Designing a minibinder for a chemoreceptor zinc-binding domain protein

The binder covers a largely helical surface of its target, a chemoreceptor zinc-binding domain-containing protein from Campylobacterota. On this surface, a phenylalanine lies among acidic and other polar side chains. All structures and binding effects described here are computed, not measured.

Target sequence: MLSKATIIQELNSAKIAHMRWVKRADHLITGLPVDKEFIPLEPTTCGFGRWLYGEIGQQLRIEDAFKSIIEQIEFHHDSLHDVYGEIYKIFFIIPEKRSFLHKILTFNSKEVTKQEMEKARKYFISLQSTSTELITLLDKLEAAVKTFDGSSSTRPMSMLKRA

Starting binder, 69 residues: LPAAVRGMSPAEFERFVRALARGNAREVLEDIRSGRLSMASVPAIYMEVRRRYGYETARRVRRTMLDMA

Modelled complex:
Amino acid sequence: MLSKATIIQELNSAKIAHMRWVKRADHLITGLPVDKEFIPLEPTTCGFGRWLYGEIGQQLRIEDAFKSIIEQIEFHHDSLHDVYGEIYKIFFIIPEKRSFLHKILTFNSKEVTKQEMEKARKYFISLQSTSTELITLLDKLEAAVKTFDGSSSTRPMSMLKRA
Amino acid sequence: LPAAVRGMSPAEFERFVRALARGNAREVLEDIRSGRLSMASVPAIYMEVRRRYGYETARRVRRTMLDMA
């Protein structure tokens, strides 16, 4: 059963998860430890992405009150993944598939040139900017969900219930 | 969809997208200068490109449109 509380919980979880990604990028640039965990470069494969592009996200897009906000969220979420991926490529060797030796190399960071570090710092500024936009939009969607009155919906069966 | 692209035939939209994906922003810049297109329309154009042509094409289009800024 889909409820306002469940939607709001997922939005808050998304904010936390993506702020963690920004923190990890900051650690990469400043030389602090990071876990060597697989980073989902495709926006549809992270936990929020599976929620956003799945059935719940599709149902929310039916409502005019949410459609524009969700489109902006998708744009900035996709941009966040893209920029994060560029930072990741600077610090880690991405295998071209196939070679056993390539798999070994992907577990190690590479030495980063001064030019690459400057590029990473510029990408990080973009990452912070798009993260700020995404968080603002998630807050805006949360507020819209909290105030949503299902009695004005043209959909015969609303997935949202009053609190 | 923004009004500027809403009236495009499928072939016109594909040509528009193909130019942007190659990094050619000339038509978009002309549309912005003439008022036919607003930068506020970028998210909607991006989402339509992603829907029709997939993430990789849309990523290239997004980068070209953002490089104009």
């Amino acid at each position: 059963m889909l409820s306002k509380a469940t939607i709001i919980q997922e939005l808050n979880s998304a904010k936390i998860a993506h702020m963690r990604w920004v923190k990890r990028a900051d650690h990469l640039i400043t030389g602090l430890p990071v876990d060597k965990e697989f980073i989902p470069l495709e926006p549809t494969t992270c936990g929020f992405g599976r929620w956003l592009y799945g059935e719940i996200g599709q149902q929310l897009r039916i409502e005019d009150a949410f459609k524009s906000i969700i489109e902006q969220i998708e744009f900035h979420h996709d941009s966040l993944h893209d920029v994060y991926g560029e930072i990741y490529k600077i610090f880690f060797i991405i295998p071209e598939k196939r070679s056993f030796l390539h798999k070994i190399l992907t577990f190690n960071s590479k030495e980063v040139t001064k030019q690459e570090m400057e590029k990473a710092r510029k990408y990080f500024i973009s990452l912070q900017s798009t993260s700020t936009e995404l968080i603002t939009l998630l807050d805006k969607l949360e507020a819209a969900v909290k105030t949503f009155d299902g009695s004005s919906s043209t959909r015969p069966m609303s997935m949202l219930k009053r609190a | 969809l923004p009004a500027a692209v809403r009236g495009m035939s499928p072939a016109e939209f594909e040509r528009f997208v193909r130019a942007l994906a190659r990094g050619n922003a000339r038509e978009v810049l002309e549309d912005i200068r003439s008022g036919r297109l607003s930068m506020a329309s970028v998210p909607a154009i991006y989402m339509e490109v992603r829907r029709r042509y997939g993430y990789e094409t849309a990523r290239r289009v997004r980068r070209t449109m953002l490089d104009m800024a």

From binder helix 3, Val42, Pro43 and Tyr46 meet target Phe75, Met47 lies against target Glu71 and Glu74, and Arg50 reaches target Tyr53, Glu74 and Asp78. From helix 4, Tyr55, Arg59, Arg62 and Arg63 line the acidic stretch formed by target Asp78, Asp82 and Glu86. Each trial alters the best design so far, called the incumbent, and is compared with it.

1. With M47R and R62Y in place, predicted binding falls. In the incumbent, binder Met47 rests against target Glu71 and Glu74, while binder Arg62 lies along target Phe75, Asp78 and Ser79 and forms a salt bridge with Asp82. The variant has no reliable modelled position on the target, so its contacts are unknown. Tyrosine cannot keep that salt bridge, a plausible cost, but either change could be responsible. Both are dropped.

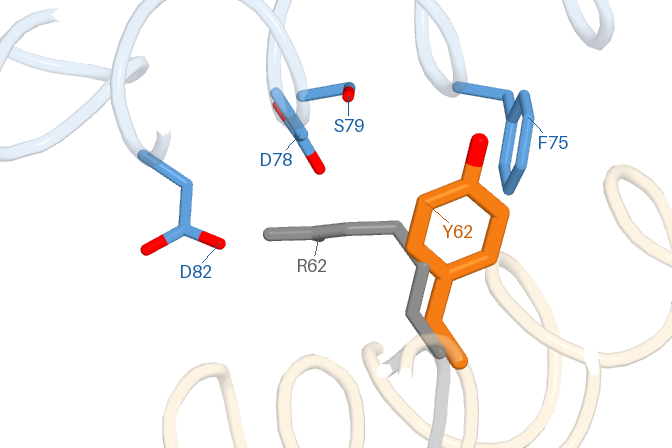
R62Y laid onto the earlier design's pose, with the old side chain in gray, the new one in orange, and target Phe75, Asp78, Ser79 and Asp82 in blue. In every panel, a dashed line is a polar contact in that particular model; some don't hold up in repeat predictions, and the text doesn't count them.

2. Together, R59I and R62A seem to diminish predicted affinity. Both arginines sit on binder helix 4 and touch target Asp82, and the variant cannot be placed with confidence. Removing two positive charges that face an acidic surface probably weakens the attraction. The starting design remains the incumbent.

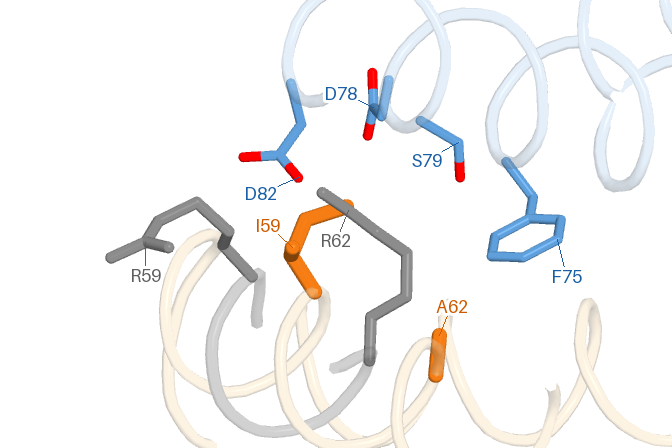
R62A and R59I, with target Phe75, Asp78, Ser79 and Asp82.

3. With Y55E and R62K, the modelled complex seems more loosely bound. Binder Tyr55, on helix 4, contacts target Pro43 in a loop and hydrogen-bonds to the backbone of target Asp78. The new contacts are uncertain. Glutamate may be repelled by that aspartate, and lysine keeps the charge of binder Arg62 but lacks its flat guanidinium group. The two effects cannot be separated, and neither change is kept.

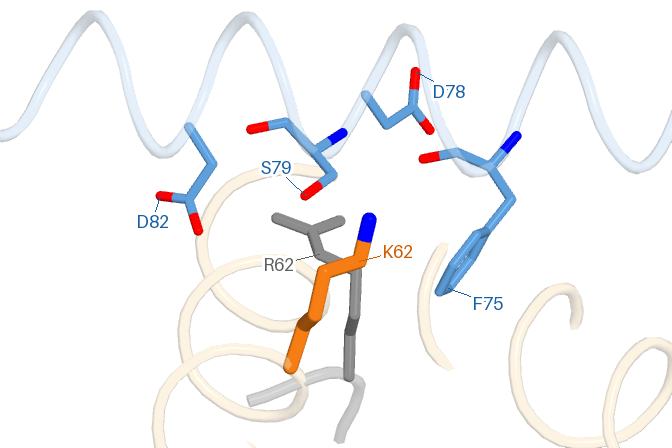
R62K laid onto the earlier design's pose, with target Phe75, Asp78, Ser79 and Asp82.

4. The variant carrying Y46F and M47K underperforms the incumbent in predicted binding. Binder Tyr46 lies against target Phe75 and hydrogen-bonds to target Asp78, and binder Met47 meets target Glu71 and Glu74. No dependable arrangement emerges for the variant. Losing the tyrosine hydroxyl may be costly, although the lysine could also contribute. Both changes are discarded.

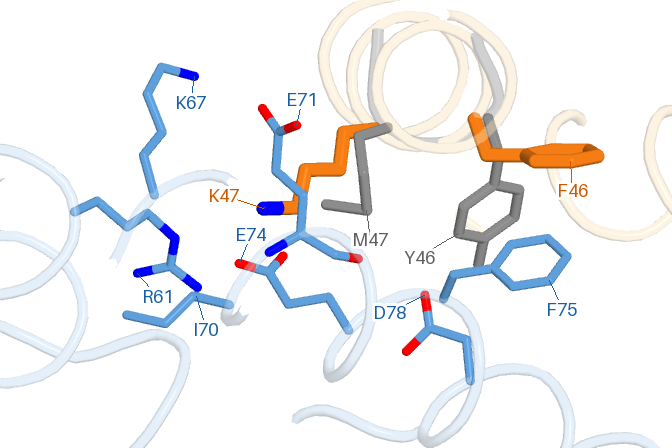
M47K and Y46F, with target residues including Glu71, Glu74, Phe75 and Asp78.

5. With L66Q in place, predicted binding rises. The leucine on binder helix 4 only grazes target Phe75, whereas glutamine settles against the ring and hydrogen-bonds to target Ser79. Its longer reach and polar tip appear to suit a spot where an aromatic ring adjoins a hydroxyl. This variant becomes the incumbent.

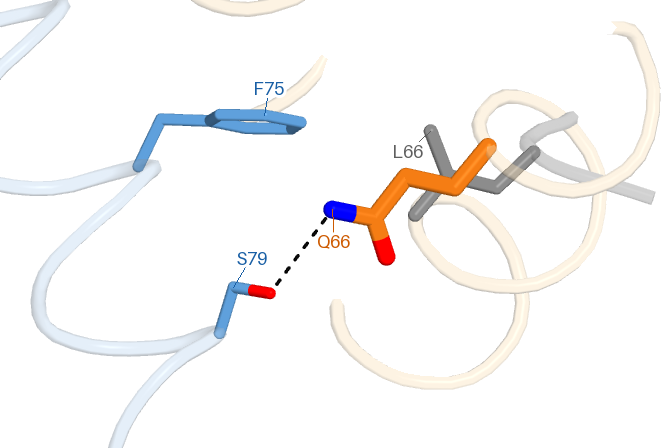
L66Q, with target Phe75 and Ser79.

6. The pair A40E and P43G seems to enhance predicted affinity. On binder helix 3, Ala40 has no persistent contact, and Glu40 just brushes target Ser68 and Gln72. Binder Pro43 rests on target Gln72 and Phe75, while Gly43 only skims target Glu71. These lighter contacts do not readily explain the gain. Binder Arg59 does acquire a salt bridge with target Asp82, so the binder may sit a little differently. Both changes are carried forward.

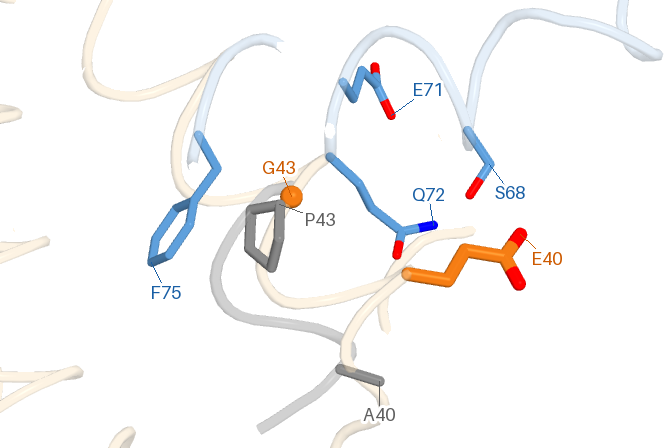
P43G and A40E, with target Ser68, Glu71, Gln72 and Phe75.

7. With E40P, the modelled complex seems far more loosely bound. Binder Glu40 makes only glancing contact with target Ser68 and Gln72, and Pro40 lies more firmly against Gln72, so lost contact is a poor explanation. Proline lacks a backbone amide hydrogen and restricts the chain, which may disturb helix 3. Glu40 stays.

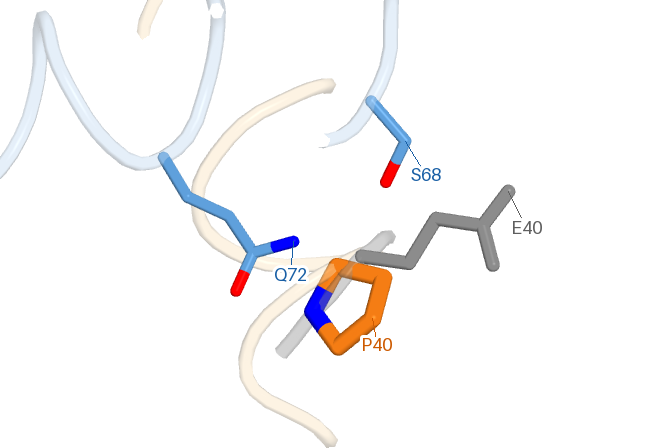
E40P, with target Ser68 and Gln72.

8. The R62A variant's predicted binding falls far short of the incumbent's. Binder Arg62 spans target Phe75, Asp78 and Ser79 and pairs with Asp82, and without it the binder has no trustworthy placement. This single change isolates the importance of the arginine, presumably because alanine supplies neither its reach nor its charge. The incumbent stands.

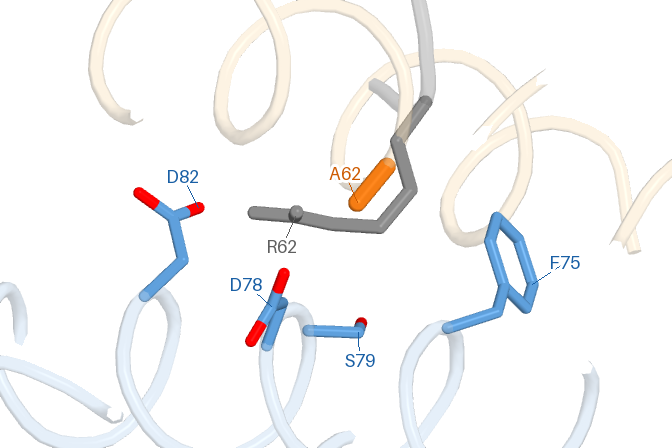
R62A, with target Phe75, Asp78, Ser79 and Asp82.

9. With R62K and R63D in place, predicted binding falls sharply. In the incumbent, both binder arginines form salt bridges with target Asp82, and Arg63 also bridges to target Glu86. The variant's contacts cannot be established. Aspartate at binder position 63 would probably repel these carboxylates, and lysine may be an imperfect substitute at 62. Neither change is kept.

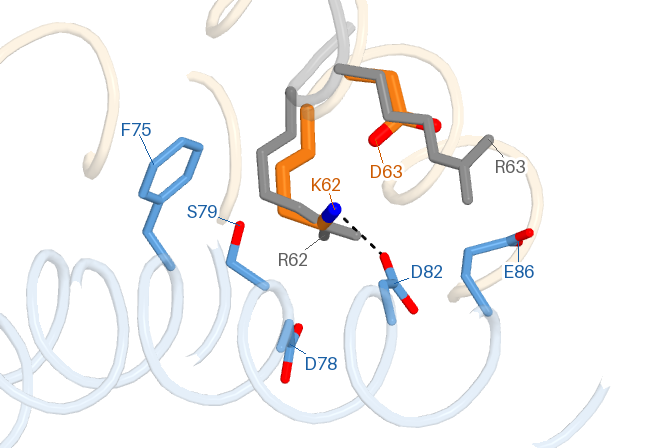
R62K and R63D, with target Phe75, Asp78, Ser79, Asp82 and Glu86.

10. Combining S41E, M47A and V61A seems to enhance predicted affinity. Binder positions 41, on helix 3, and 61, on helix 4, have no lasting target contact before or after. Shortening binder Met47 to alanine keeps contact with target Glu71 but gives up Glu74. Binder Tyr46 now reaches that Glu74, and binder Met39 meets target Phe75. The smaller side chain may let helix 3 fit more closely, but the credit belongs to the set. All three changes enter the incumbent.

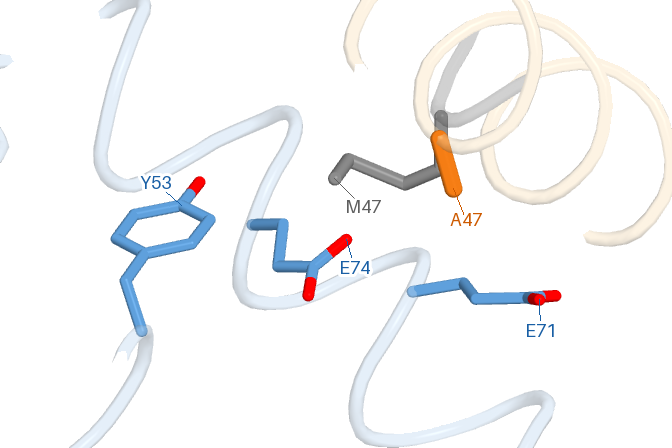
M47A, with target Tyr53, Glu71 and Glu74.

11. With M39L and R63H, the modelled complex seems more loosely bound. Binder Met39 lies against target Phe75 and His76, whereas the shorter, branched leucine only grazes target Gln72. At binder position 63, salt bridges to target Asp82 and Glu86 give way to a hydrogen bond from histidine to Asp82. Binder Met65 also loses contact with target Phe75. Poorer cover of the ring and weaker charge pairing may both contribute, and the changes are dropped.

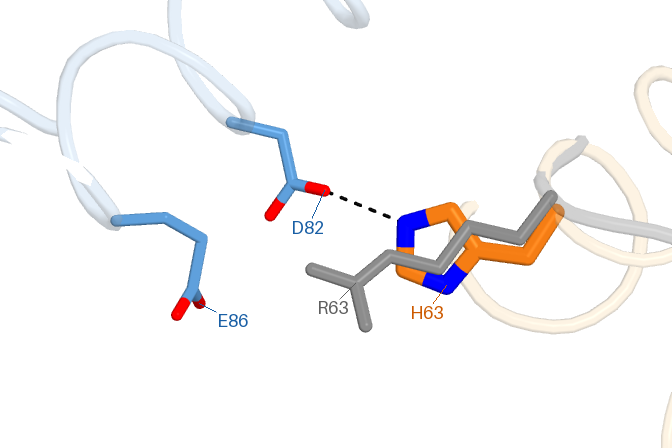
R63H, with target Asp82 and Glu86.

12. The variant carrying R62Q and R63K greatly underperforms the incumbent in predicted binding. The two binder arginines between them pair with target Asp82 and Glu86, and the variant finds no convincing position. Glutamine removes the charge at 62, and retaining a positive charge at 63 appears insufficient to compensate. Both arginines stay.

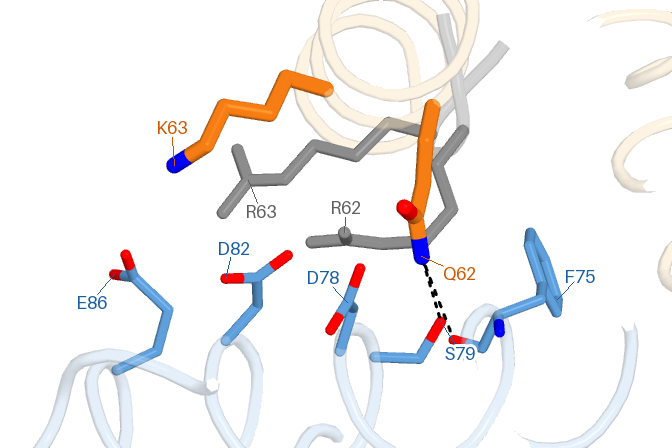
R62Q and R63K, with target Phe75, Asp78, Ser79, Asp82 and Glu86.

13. Together, E27R and V42A seem to enhance predicted affinity. Binder position 27, on helix 2, makes no consistent target contact with either side chain. Binder Ala42 touches target Phe75 as valine does, and binder Met39 gains contact with target Gln72. Less bulk may improve the fit around the ring, while the charge reversal may attract the acidic surface from a distance. Neither effect is isolated, and both changes are carried forward.

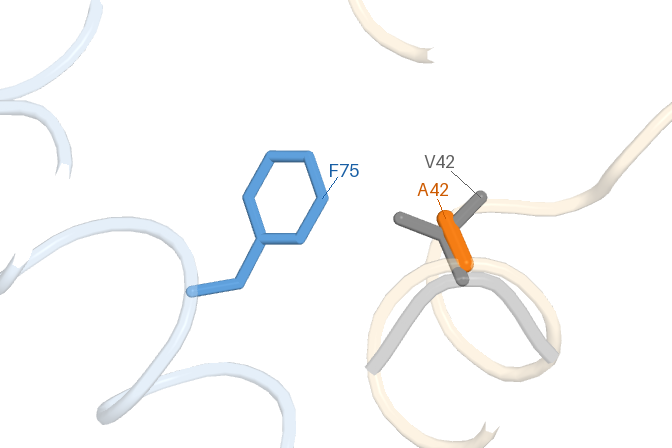
V42A, with target Phe75.

14. Y46M seems to diminish predicted affinity severely. Binder Tyr46 lies across target Glu74, Phe75 and Asp78 and hydrogen-bonds to Asp78, while the methionine variant cannot be reliably positioned. Methionine has neither the ring nor the hydroxyl. A role for the hydroxyl would also fit the loss in trial 4, which includes Y46F. Tyr46 is retained.

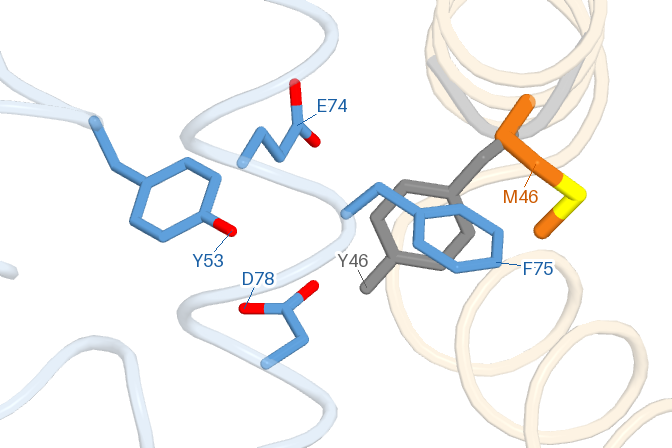
Y46M, with target Tyr53, Glu74, Phe75 and Asp78.

15. With E40A, G43P and Q66L, the modelled complex seems about as tightly bound as the incumbent. These changes undo trials 5 and 6. Binder Ala40 loses the glutamate's light contacts, and binder Leu66 keeps target Phe75 but not the hydrogen bond to target Ser79. Binder Met39 also parts from target Gln72 and His76. However, binder Pro43 presses against target Glu71, Gln72 and Phe75, which glycine only skims. Gains and losses may cancel, suggesting that the earlier benefits depend on the surrounding sequence. The incumbent is unchanged.

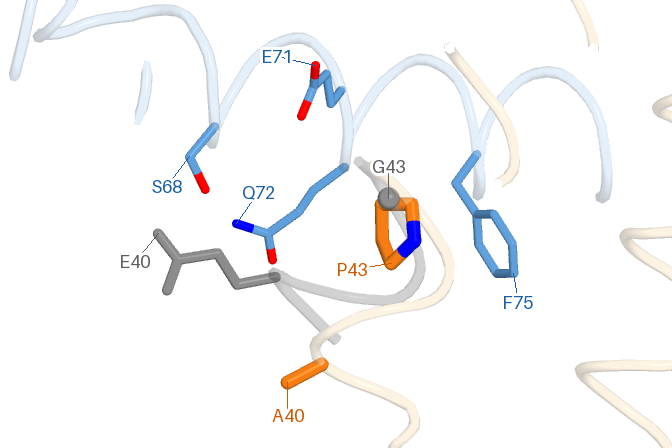
G43P and E40A, with target Ser68, Glu71, Gln72 and Phe75.

16. The variant carrying A42V, G43P and Y55R trails the incumbent by a wide margin in predicted binding. Binder position 42 keeps its contact with target Phe75, and binder Pro43 and Met39 show the same gains and losses as in trial 15. Binder Tyr55 rests on target Pro43 and Asp78, whereas Arg55 instead forms a salt bridge with target Glu42. Losing the aromatic contact is a plausible cause, consistent with trial 3, but the bulkier residues on helix 3 may share the blame. None of these changes is kept.

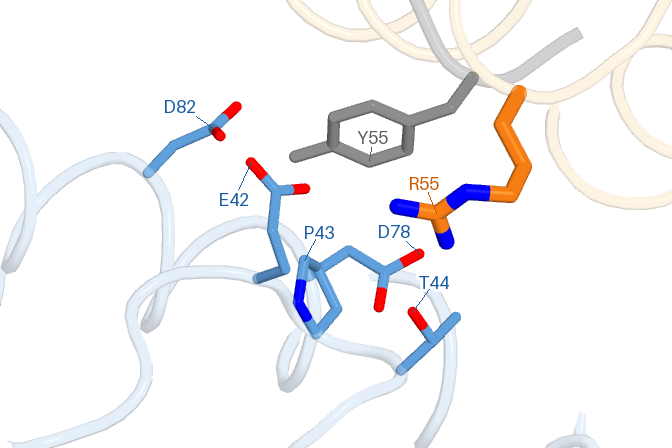
Y55R, with target Glu42, Pro43, Thr44, Asp78 and Asp82.

The best design is the incumbent from trial 13, which is predicted to bind far better than the start. It carries E27R, A40E, S41E, V42A, P43G, M47A, V61A and L66Q.

Final binder: LPAAVRGMSPAEFERFVRALARGNARRVLEDIRSGRLSMEEAGAIYAEVRRRYGYETARRARRTMQDMA

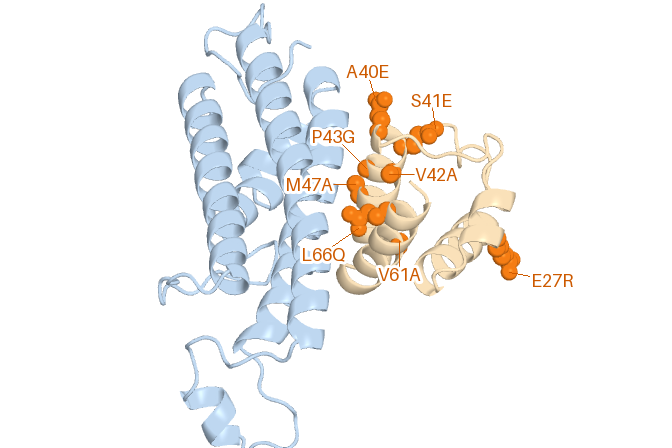
The whole final complex, with the target in pale blue, the binder in pale orange, and side chains that differ from the start as orange spheres.

The predictions favor a binder that surrounds target Phe75 and meets the nearby carboxylates with positive charges and hydrogen-bond donors. Single changes give the clearest support to two binder residues: Tyr46, which hydrogen-bonds to target Asp78, and Arg62, which runs past target Phe75 to pair with Asp82. Combined changes also favor binder Arg63 opposite target Asp82 and Glu86, binder Tyr55 against target Pro43 and Asp78, and a flexible binder Met39 beside target Phe75 and His76.

Around these residues, the predictions favor small side chains at binder positions 42 and 47, though both alanines arrive alongside other changes. Binder Glu40, Gly43 and Gln66 come with predicted gains but can later be reverted together with little effect. The changes to avoid are replacement of binder Tyr46 or Arg62, proline at binder position 40 and, less certainly, acidic side chains at binder positions 55 and 63, which face the target's own negative charges.